# Designing a nanobody against the YoeB toxin

The target is YoeB, a bacterial toxin. The nanobody's site on it spans a pair of strands, their neighboring loops and the start of a helix, mixing hydrophobic and charged side chains.

Target sequence: MKLPRNVFENPKIIDFLEKRNLLKQYKKSKKKLLSSEVGGLDFKEREPKKSGIYSFRINKQFRVFGFFDEQNDFIISEINNHQN

Starting nanobody: QVQLVESGGGSVQAGGSLRLSCAASGNPSSVEALGWFRQGPGKEREGVASIFRGYGKTYYTDSVKGRFTISQDNAKNTIYLQMNSLKPEDTAMYFCAGGLDLRPLWRVPERYQYWGRGTQVTVSS

Backbone model:
């Protein structure tokens, strides 16, 4: 399993999380990912095959999406509510 | 729409320096990535450097690492390319490019939606 060196987000991502009271849950999931404790995260590459886009859960309703850069850092590009 | 305008190109001798500027206008807040591409005579357009806005992440092609620095001034919606220790191989038309979203392959021109007209850089031996 490919695991990132670091995880990067921009102010828009942080603002999204704060406005929805998701920041604490995100930080917990981020810590698990960085420590290789990926159980419950469902960290996986998304379709289509070899898209280079990965996601992980922050709770039952929300996932973060991103990709690895050439320095093996994970760049968060999007957060989605994927229920319903 | 986003418009990108490059400036700062010119002719220098090998070992010299140039600083390119790219000013973004229209709706520049929609642009998530800004970068520099170049195209030399008889060559395909190649990525030189890119910045993911708001992330503190910059990228360089290997041939320019240590010599070129990409930077930004968000108040002016402008990025720069400081080019030091220039070589004749750096001779090319340099283009500014803007992408509406972040993509894994920062150096792929097809991932960018907006392009400037380019500024010529000529490095003589």
């Amino acid at each position: 399993m490919k695991l990132p060196r670091n995880v990067f987000e921009n102010p828009k991502i942080i603002d999204f999380l704060e406005k929805r009271n998701l920041l604490k849950q995100y930080k917990k999931s981020k810590k698990k990912l960085l420590s290789s404790e990926v159980g419950g995260l469902d960290f996986k590459e998304r379709e289509p095959k070899k898209s280079g886009i990965y996601s992980f859960r922050i709770n039952k309703q929300f996932r973060v999406f991103g990709f690895f850069d050439e320095q093996n850092d994970f760049i968060i590009s999007e957060i989605n509510n994927h229920q319903n | 729409q986003v418009q990108l305008v490059e400036s700062g190109g010119g002719s220098v001798q090998a070992g010299g320096s140039l600083r390119l500027s790219c000013a973004a206008s229209g709706n520049p807040s929609s642009v998530e990535a800004l970068g520099w591409f170049r195209q030399g005579p008889g060559k395909e357009r190649e990525g030189v450097a890119s910045i993911f806005r708001g992330y503190g992440k910059t990228y360089y092609t290997d041939s320019v690492k240590g010599r070129f620095t990409i930077s930004q001034d968000n108040a002016k919606n402008t990025i720069y390319l400081q080019m030091n220790s220039l070589k004749p191989e750096d001779t090319a038309m340099y283009f500014c490019a803007g992408g509406l979203d972040l993509r894994p392959l920062w150096r792929v021109p097809e991932r960018y939606q907006y392009w400037g007209r380019g500024t010529q850089v000529t490095v003589s031996s």

Numbering runs sequentially along each chain rather than following an antibody scheme, and all mutations are in the nanobody. The structures and binding outcomes are computational estimates, and none has been measured.

## The CDR3 edge

The first variant is R103G, at an arginine that only grazes target Phe67. It is computed to be strongly unfavorable, with no reliable binding pose. So little contact is at stake that added loop flexibility from glycine is the likelier cause.

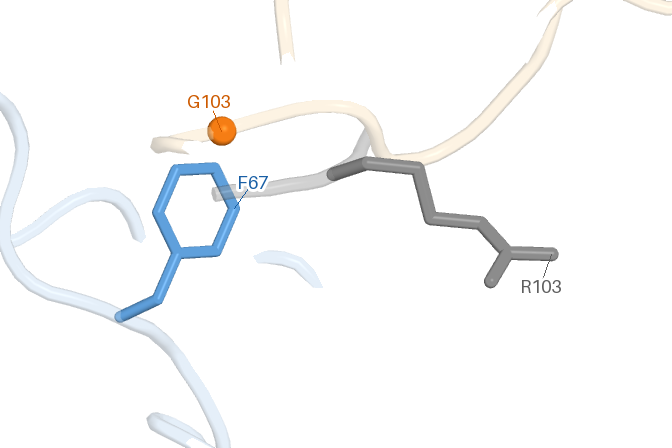
R103G overlaid on the working design's pose near target Phe67, with the old side chain gray, the new one orange and target residues blue. In every panel, a dashed line is a polar contact in that particular model; the discussion ignores those that don't recur across predictions.

R103T replaces the same arginine beside target Phe67. This variant is superior by the score and becomes the working design. Threonine also just grazes the ring, so the benefit may come from its short, branched side chain steadying the loop.

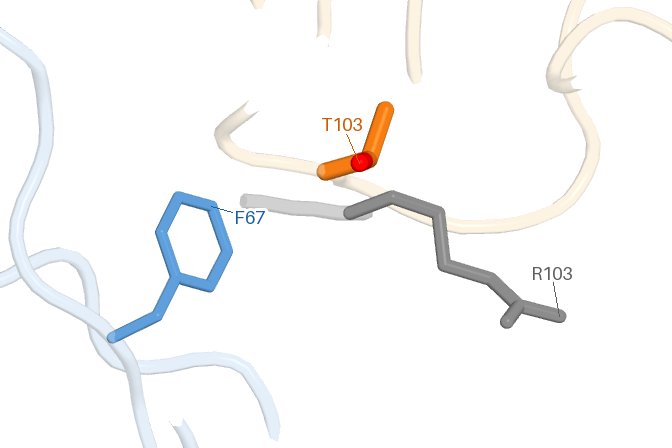
R103T beside target Phe67.

## The CDR2 face and its CDR3 neighbors

Next come Y55F, Y59H and R107Y. Tyr55 packs against target Phe8, Glu9, Asn10, Ile75 and Ile76, hydrogen bonding to the Ile76 backbone. Tyr59 hydrogen bonds to target Asp69 and rests against Asp69, Glu70 and Gln71, while Arg107 forms a salt bridge with target Glu70. The combination is far inferior by the score. Phe55 loses the backbone bond, His59 retains only Asp69, and Tyr107 makes no lasting contact. New contacts from Glu32 and Leu102 to target Asn10 apparently cannot compensate.

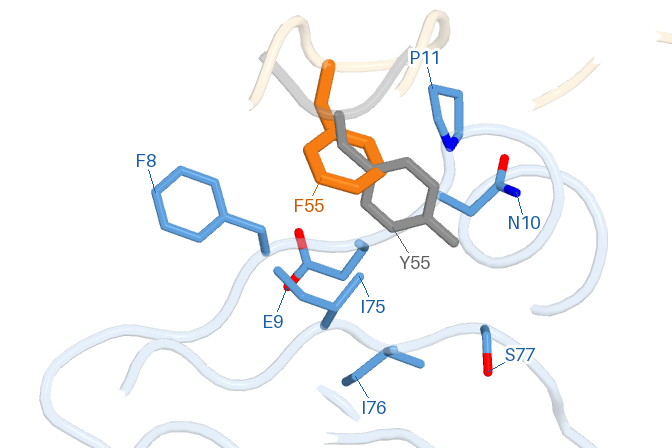
Y55F among target Phe8, Glu9, Asn10, Ile75 and Ile76.

V31I and V108N alter residues without stable target contacts, while F52Y alters a ring lying against target Phe67 and Ile75. Together they are computed to be unfavorable. Tyr52 keeps both partners and the other two still make no lasting contact, leaving the decline unexplained.

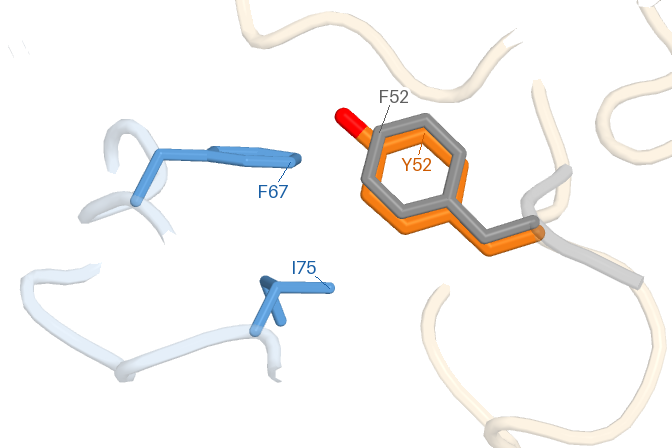
F52Y with target Phe67 and Ile75.

Another variant combines K57Y, L102K and T103H. Lys57 forms salt bridges with target Asp69 and Asp73, hydrogen bonds to Gln71 and packs against Phe8 and Ile75, despite the like charge of target Arg5 nearby. Leu102 sits against target Phe67, which Thr103 brushes. By the score this is much inferior, and no dependable pose emerges. Removing the charge between two aspartates while adding one beside an aromatic ring could both hurt.

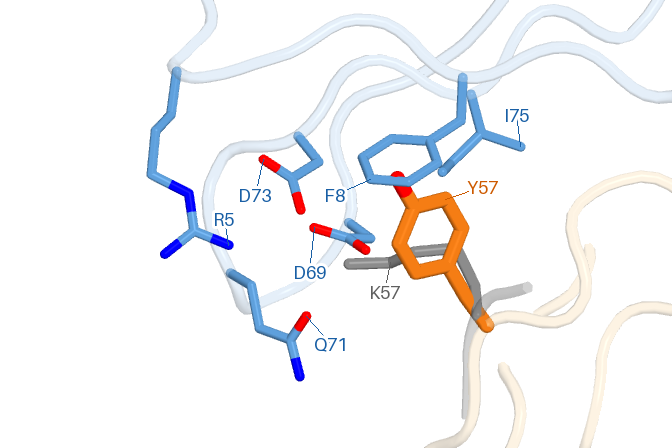
K57Y overlaid on the working design's pose, near target Arg5, Asp69, Gln71 and Asp73.

Y55L, Y59R and P104V replace both hydrogen-bonding tyrosines and a proline that packs against target Phe67. The set is computed to be highly unfavorable, and its placement is uncertain. Leucine cannot supply the bond to target Ile76, and valine may loosen CDR3, but their effects cannot be separated.

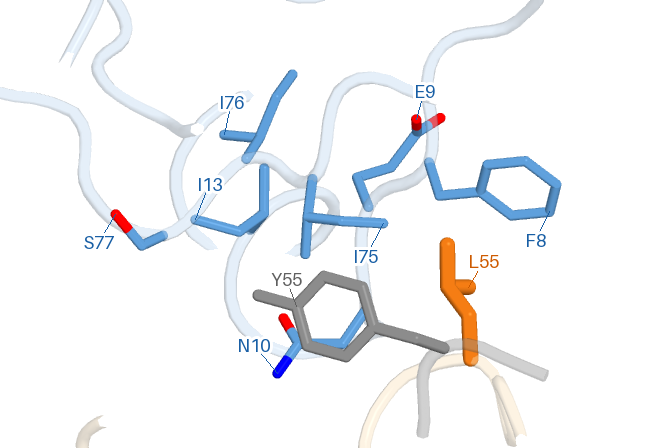
Y55L overlaid on the working design's pose, near target Phe8, Asn10, Ile75 and Ile76.

Y59D, T103S and R107K change the residues meeting target Asp69, Phe67 and Glu70, respectively. The result is far inferior by the score, without a trustworthy pose. Asp59 would face two target carboxylates, making repulsion a plausible contributor.

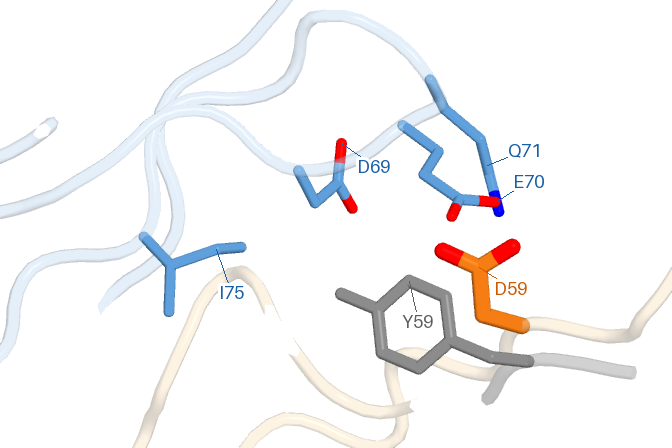
Y59D near target Asp69, Glu70 and Gln71.

## CDR1 and the interface rim

E32F replaces the glutamate that forms a salt bridge with target Lys12. On its own, it is computed to be strongly unfavorable. Phe32 merely brushes target Asn10. Phe52 also loses target Ile75, and Tyr55 loses target Asn10 and its bond to Ile76, suggesting that the salt bridge helps seat CDR2.

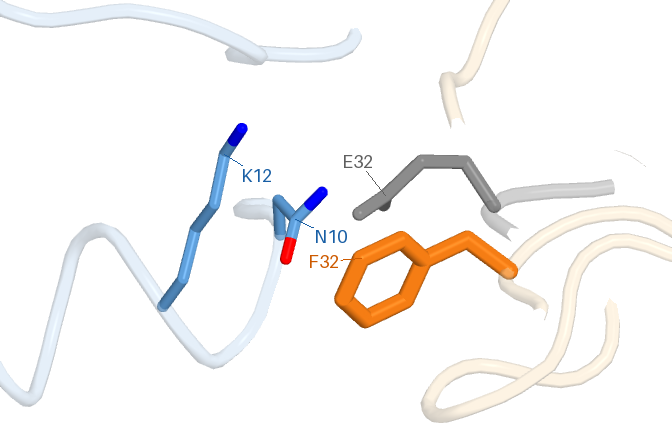
E32F near target Asn10 and Lys12.

A33I, R53I and E110A act on the periphery: Arg53 lightly touches target Asn10, and the other two have no stable target contact. This variant is superior by the score, and all three mutations enter the working design. Their own contacts are unchanged, but Leu102 now also packs against target Ser77. The effect is probably indirect, perhaps through loop positioning, and no single mutation can be credited.

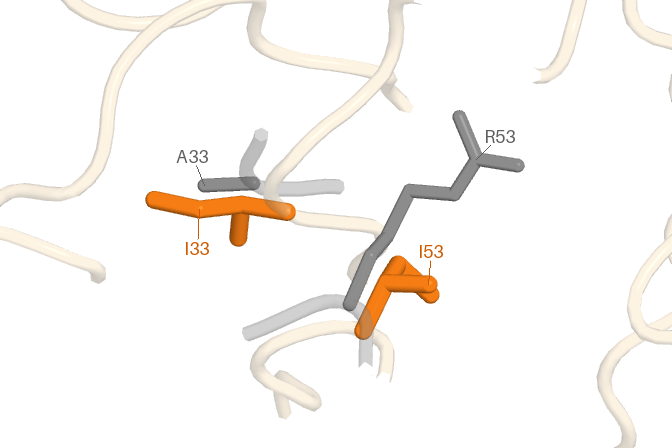
R53I and A33I, with no target residue close enough to be drawn.

E32F is tried again in this background, where Glu32 still pairs with target Lys12. It is computed to be unfavorable, though less severely than before. Phe32 only skims Lys12 and cannot complement its charge, which likely accounts for the cost.

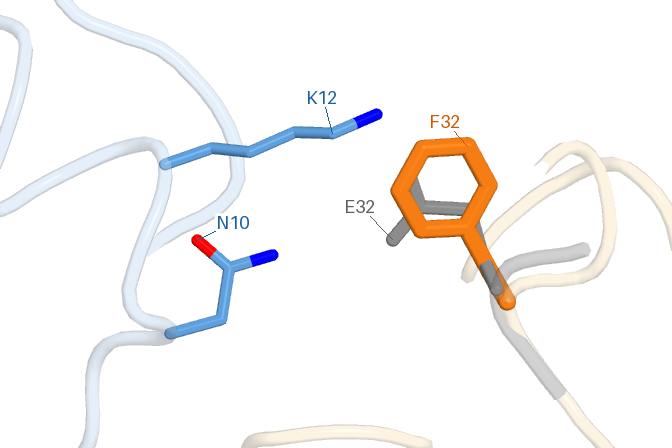
E32F in the updated design, near target Asn10 and Lys12.

G54Y, Y55F and R107M change a glycine grazing target Glu9, Asn10 and Pro11, the tyrosine bonded to target Ile76, and the arginine paired with target Glu70. The variant is inferior by the score. Tyr54 packs against Asn10 and Pro11, and Glu32 gains a hydrogen bond to Asn10. However, Phe55 loses target Ile75 and Ile76, Met107 makes no lasting contact, and the packing on target Gln71 and Ser77 disappears. Both Phe55 variants lack the backbone bond, pointing to a role for the tyrosine hydroxyl.

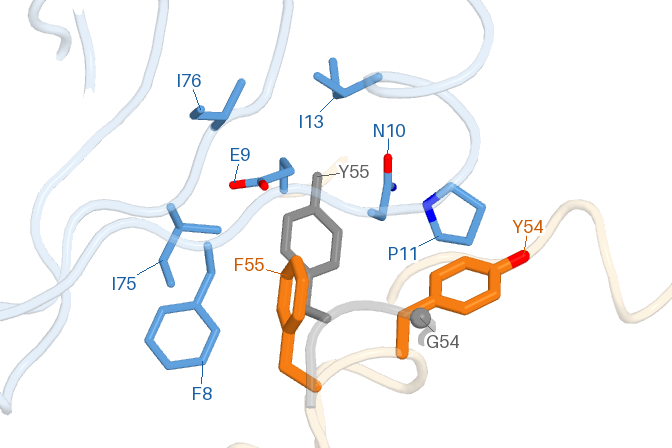
Y55F and G54Y near target Phe8, Glu9, Asn10, Pro11 and Ile76.

F52W, G54D and K57F alter the ring on target Phe67 and Ile75, the glycine near target Glu9, and the lysine between the target aspartates. They are computed to be very unfavorable, and the pose is unreliable. Tryptophan may crowd the hydrophobic patch, while the other two make CDR2 more negative against an acidic surface.

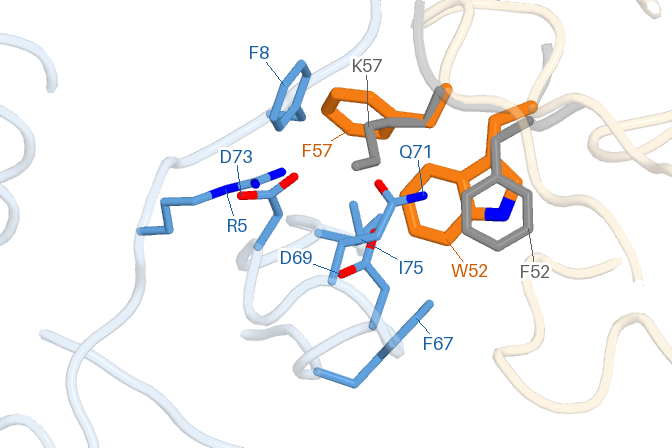
K57F and F52W overlaid on the working design's pose, near target Phe67, Asp69, Asp73 and Ile75.

S29D changes a serine whose backbone hydrogen bonds to target Lys12. The score is essentially level, so the working design keeps serine. Asp29 preserves the bond, as expected for a main-chain interaction, and adds no salt bridge.

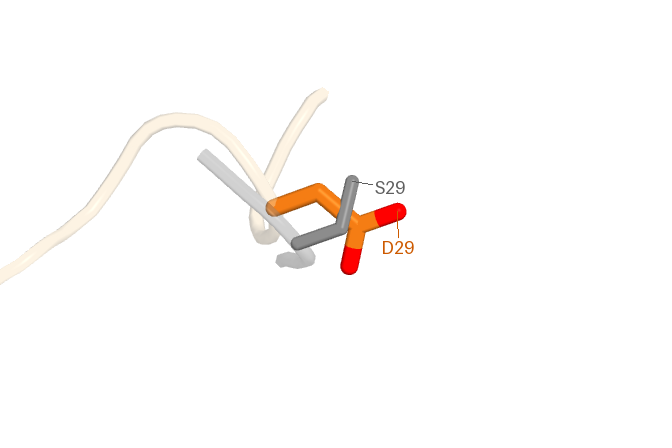
S29D, with no target residue close enough to be drawn.

## The central strands and the acidic turn

F52I, K57V and Y59H together change the ring on target Phe67 and Ile75 and both partners of target Asp69. The variant is markedly inferior by the score, with no convincing pose. These smaller side chains probably cover less surface, and valine cannot form salt bridges.

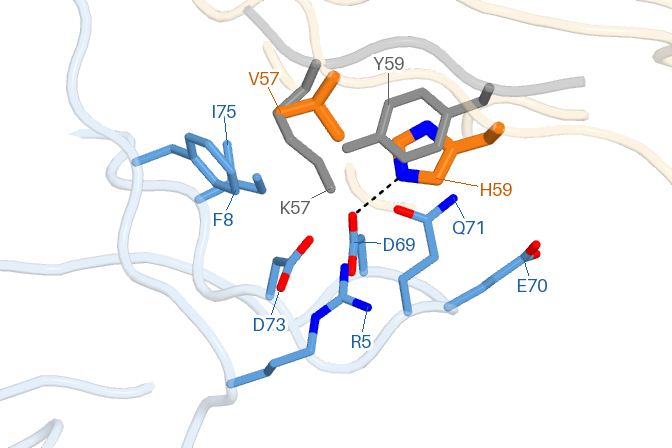
K57V and Y59H near target Asp69, Glu70, Gln71 and Asp73.

I53T and G54D replace residues grazing target Asn10, and L102K replaces the leucine against target Phe67 and Ser77. The trio is computed to be strongly unfavorable. Asp54 gains a hydrogen bond and packing with Asn10, but Thr53 loses contact, Lys102 keeps only Phe67, and Glu32 no longer pairs with target Lys12. That lost salt bridge and a charge on the hydrophobic patch may outweigh the new bond.

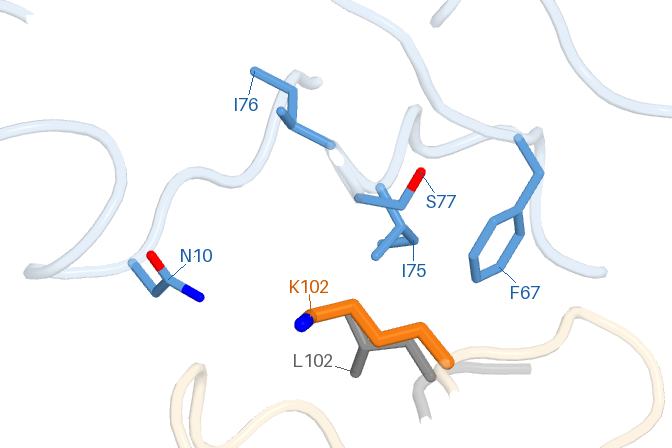
L102K near target Phe67, Ile75 and Ser77.

Y59P, T103F and P104F change the tyrosine bonded to target Asp69 and two CDR3 residues beside target Phe67. By the score, the variant is greatly inferior. Pro59 only brushes target Glu70, and the new rings gain no additional partners. Leu102 loses target Ser77 and Trp106 loses its hydrogen bond to Glu70, suggesting that CDR3 shifts.

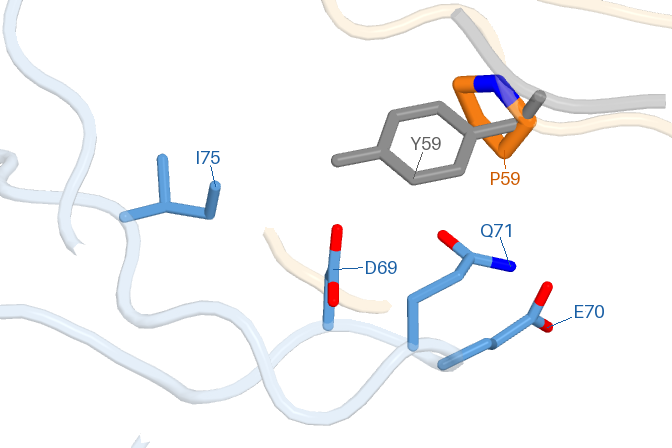
Y59P near target Asp69, Glu70 and Gln71.

I53V, K57S and P104I replace a light contact with target Asn10, the lysine bridging target Asp69 and Asp73, and the proline on target Phe67. This is computed to be highly unfavorable, and the binding mode is unclear. Serine lacks lysine's reach and charge, a likely problem, although Lys57 is never mutated alone.

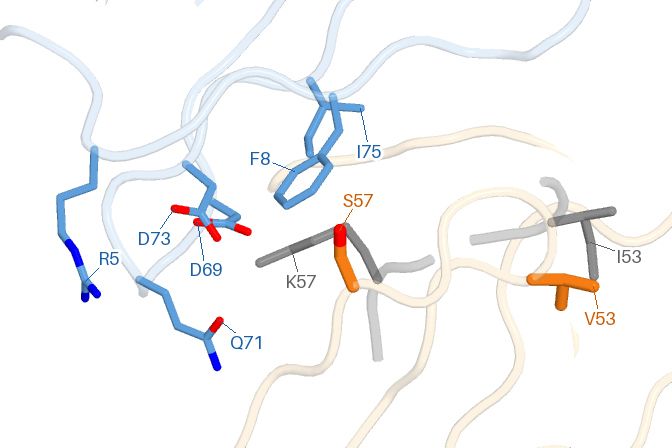
K57S and I53V, with target Phe8, Asp69, Gln71, Asp73 and Ile75.

R107K by itself changes the arginine paired with target Glu70. The computed effect is about neutral, and arginine stays. Lys107 makes no stable contact and Tyr59 loses target Gln71, so this salt bridge appears dispensable. The earlier variants mutating position 107 may therefore owe their declines to their other mutations.

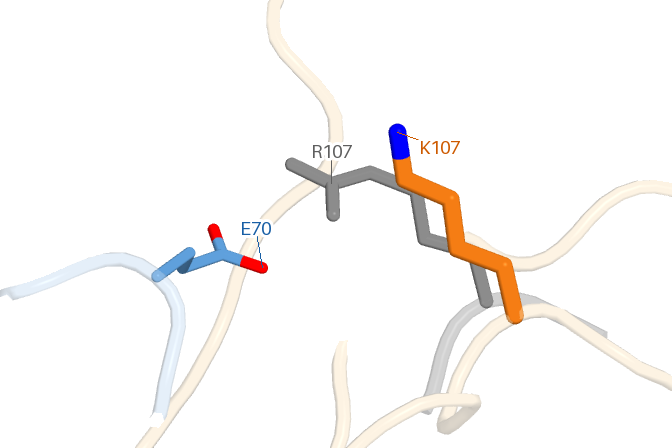
R107K near target Glu70.

## The whole interface

The best design carries A33I, R53I, R103T and E110A. It is far superior to the start by the score, and its predicted interface is confident.

Final nanobody: QVQLVESGGGSVQAGGSLRLSCAASGNPSSVEILGWFRQGPGKEREGVASIFIGYGKTYYTDSVKGRFTISQDNAKNTIYLQMNSLKPEDTAMYFCAGGLDLTPLWRVPARYQYWGRGTQVTVSS

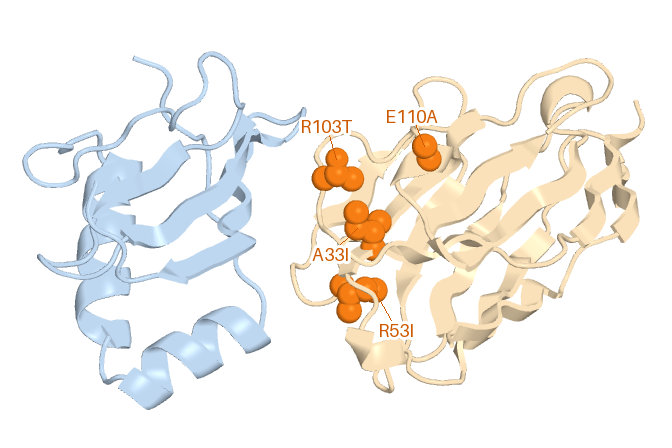
The final complex, with the target pale blue, the nanobody pale orange and side chains that differ from the start as orange spheres.

The predictions favor a binder that covers target Phe67 and Ile75 with nonpolar side chains, here Phe52, Leu102 and Pro104. They favor tyrosine at 55 to reach the target Ile76 backbone, lysine at 57 between target Asp69 and Asp73, and tyrosine at 59 along the same acidic turn. These preferences come from combined mutations, so their individual weights are uncertain. The evidence is more direct for an acidic residue at 32 opposite target Lys12, and for threonine at 103.

Positions 29 and 107 tolerate the single substitutions tried, and the computed gains come from residues that touch the target little or not at all. The predictions argue against glycine at 103 and phenylalanine at 32. More tentatively, they discourage acidic residues facing the acidic turn, charge on the hydrophobic patch, and trading CDR2's polar contacts for hydrophobic bulk.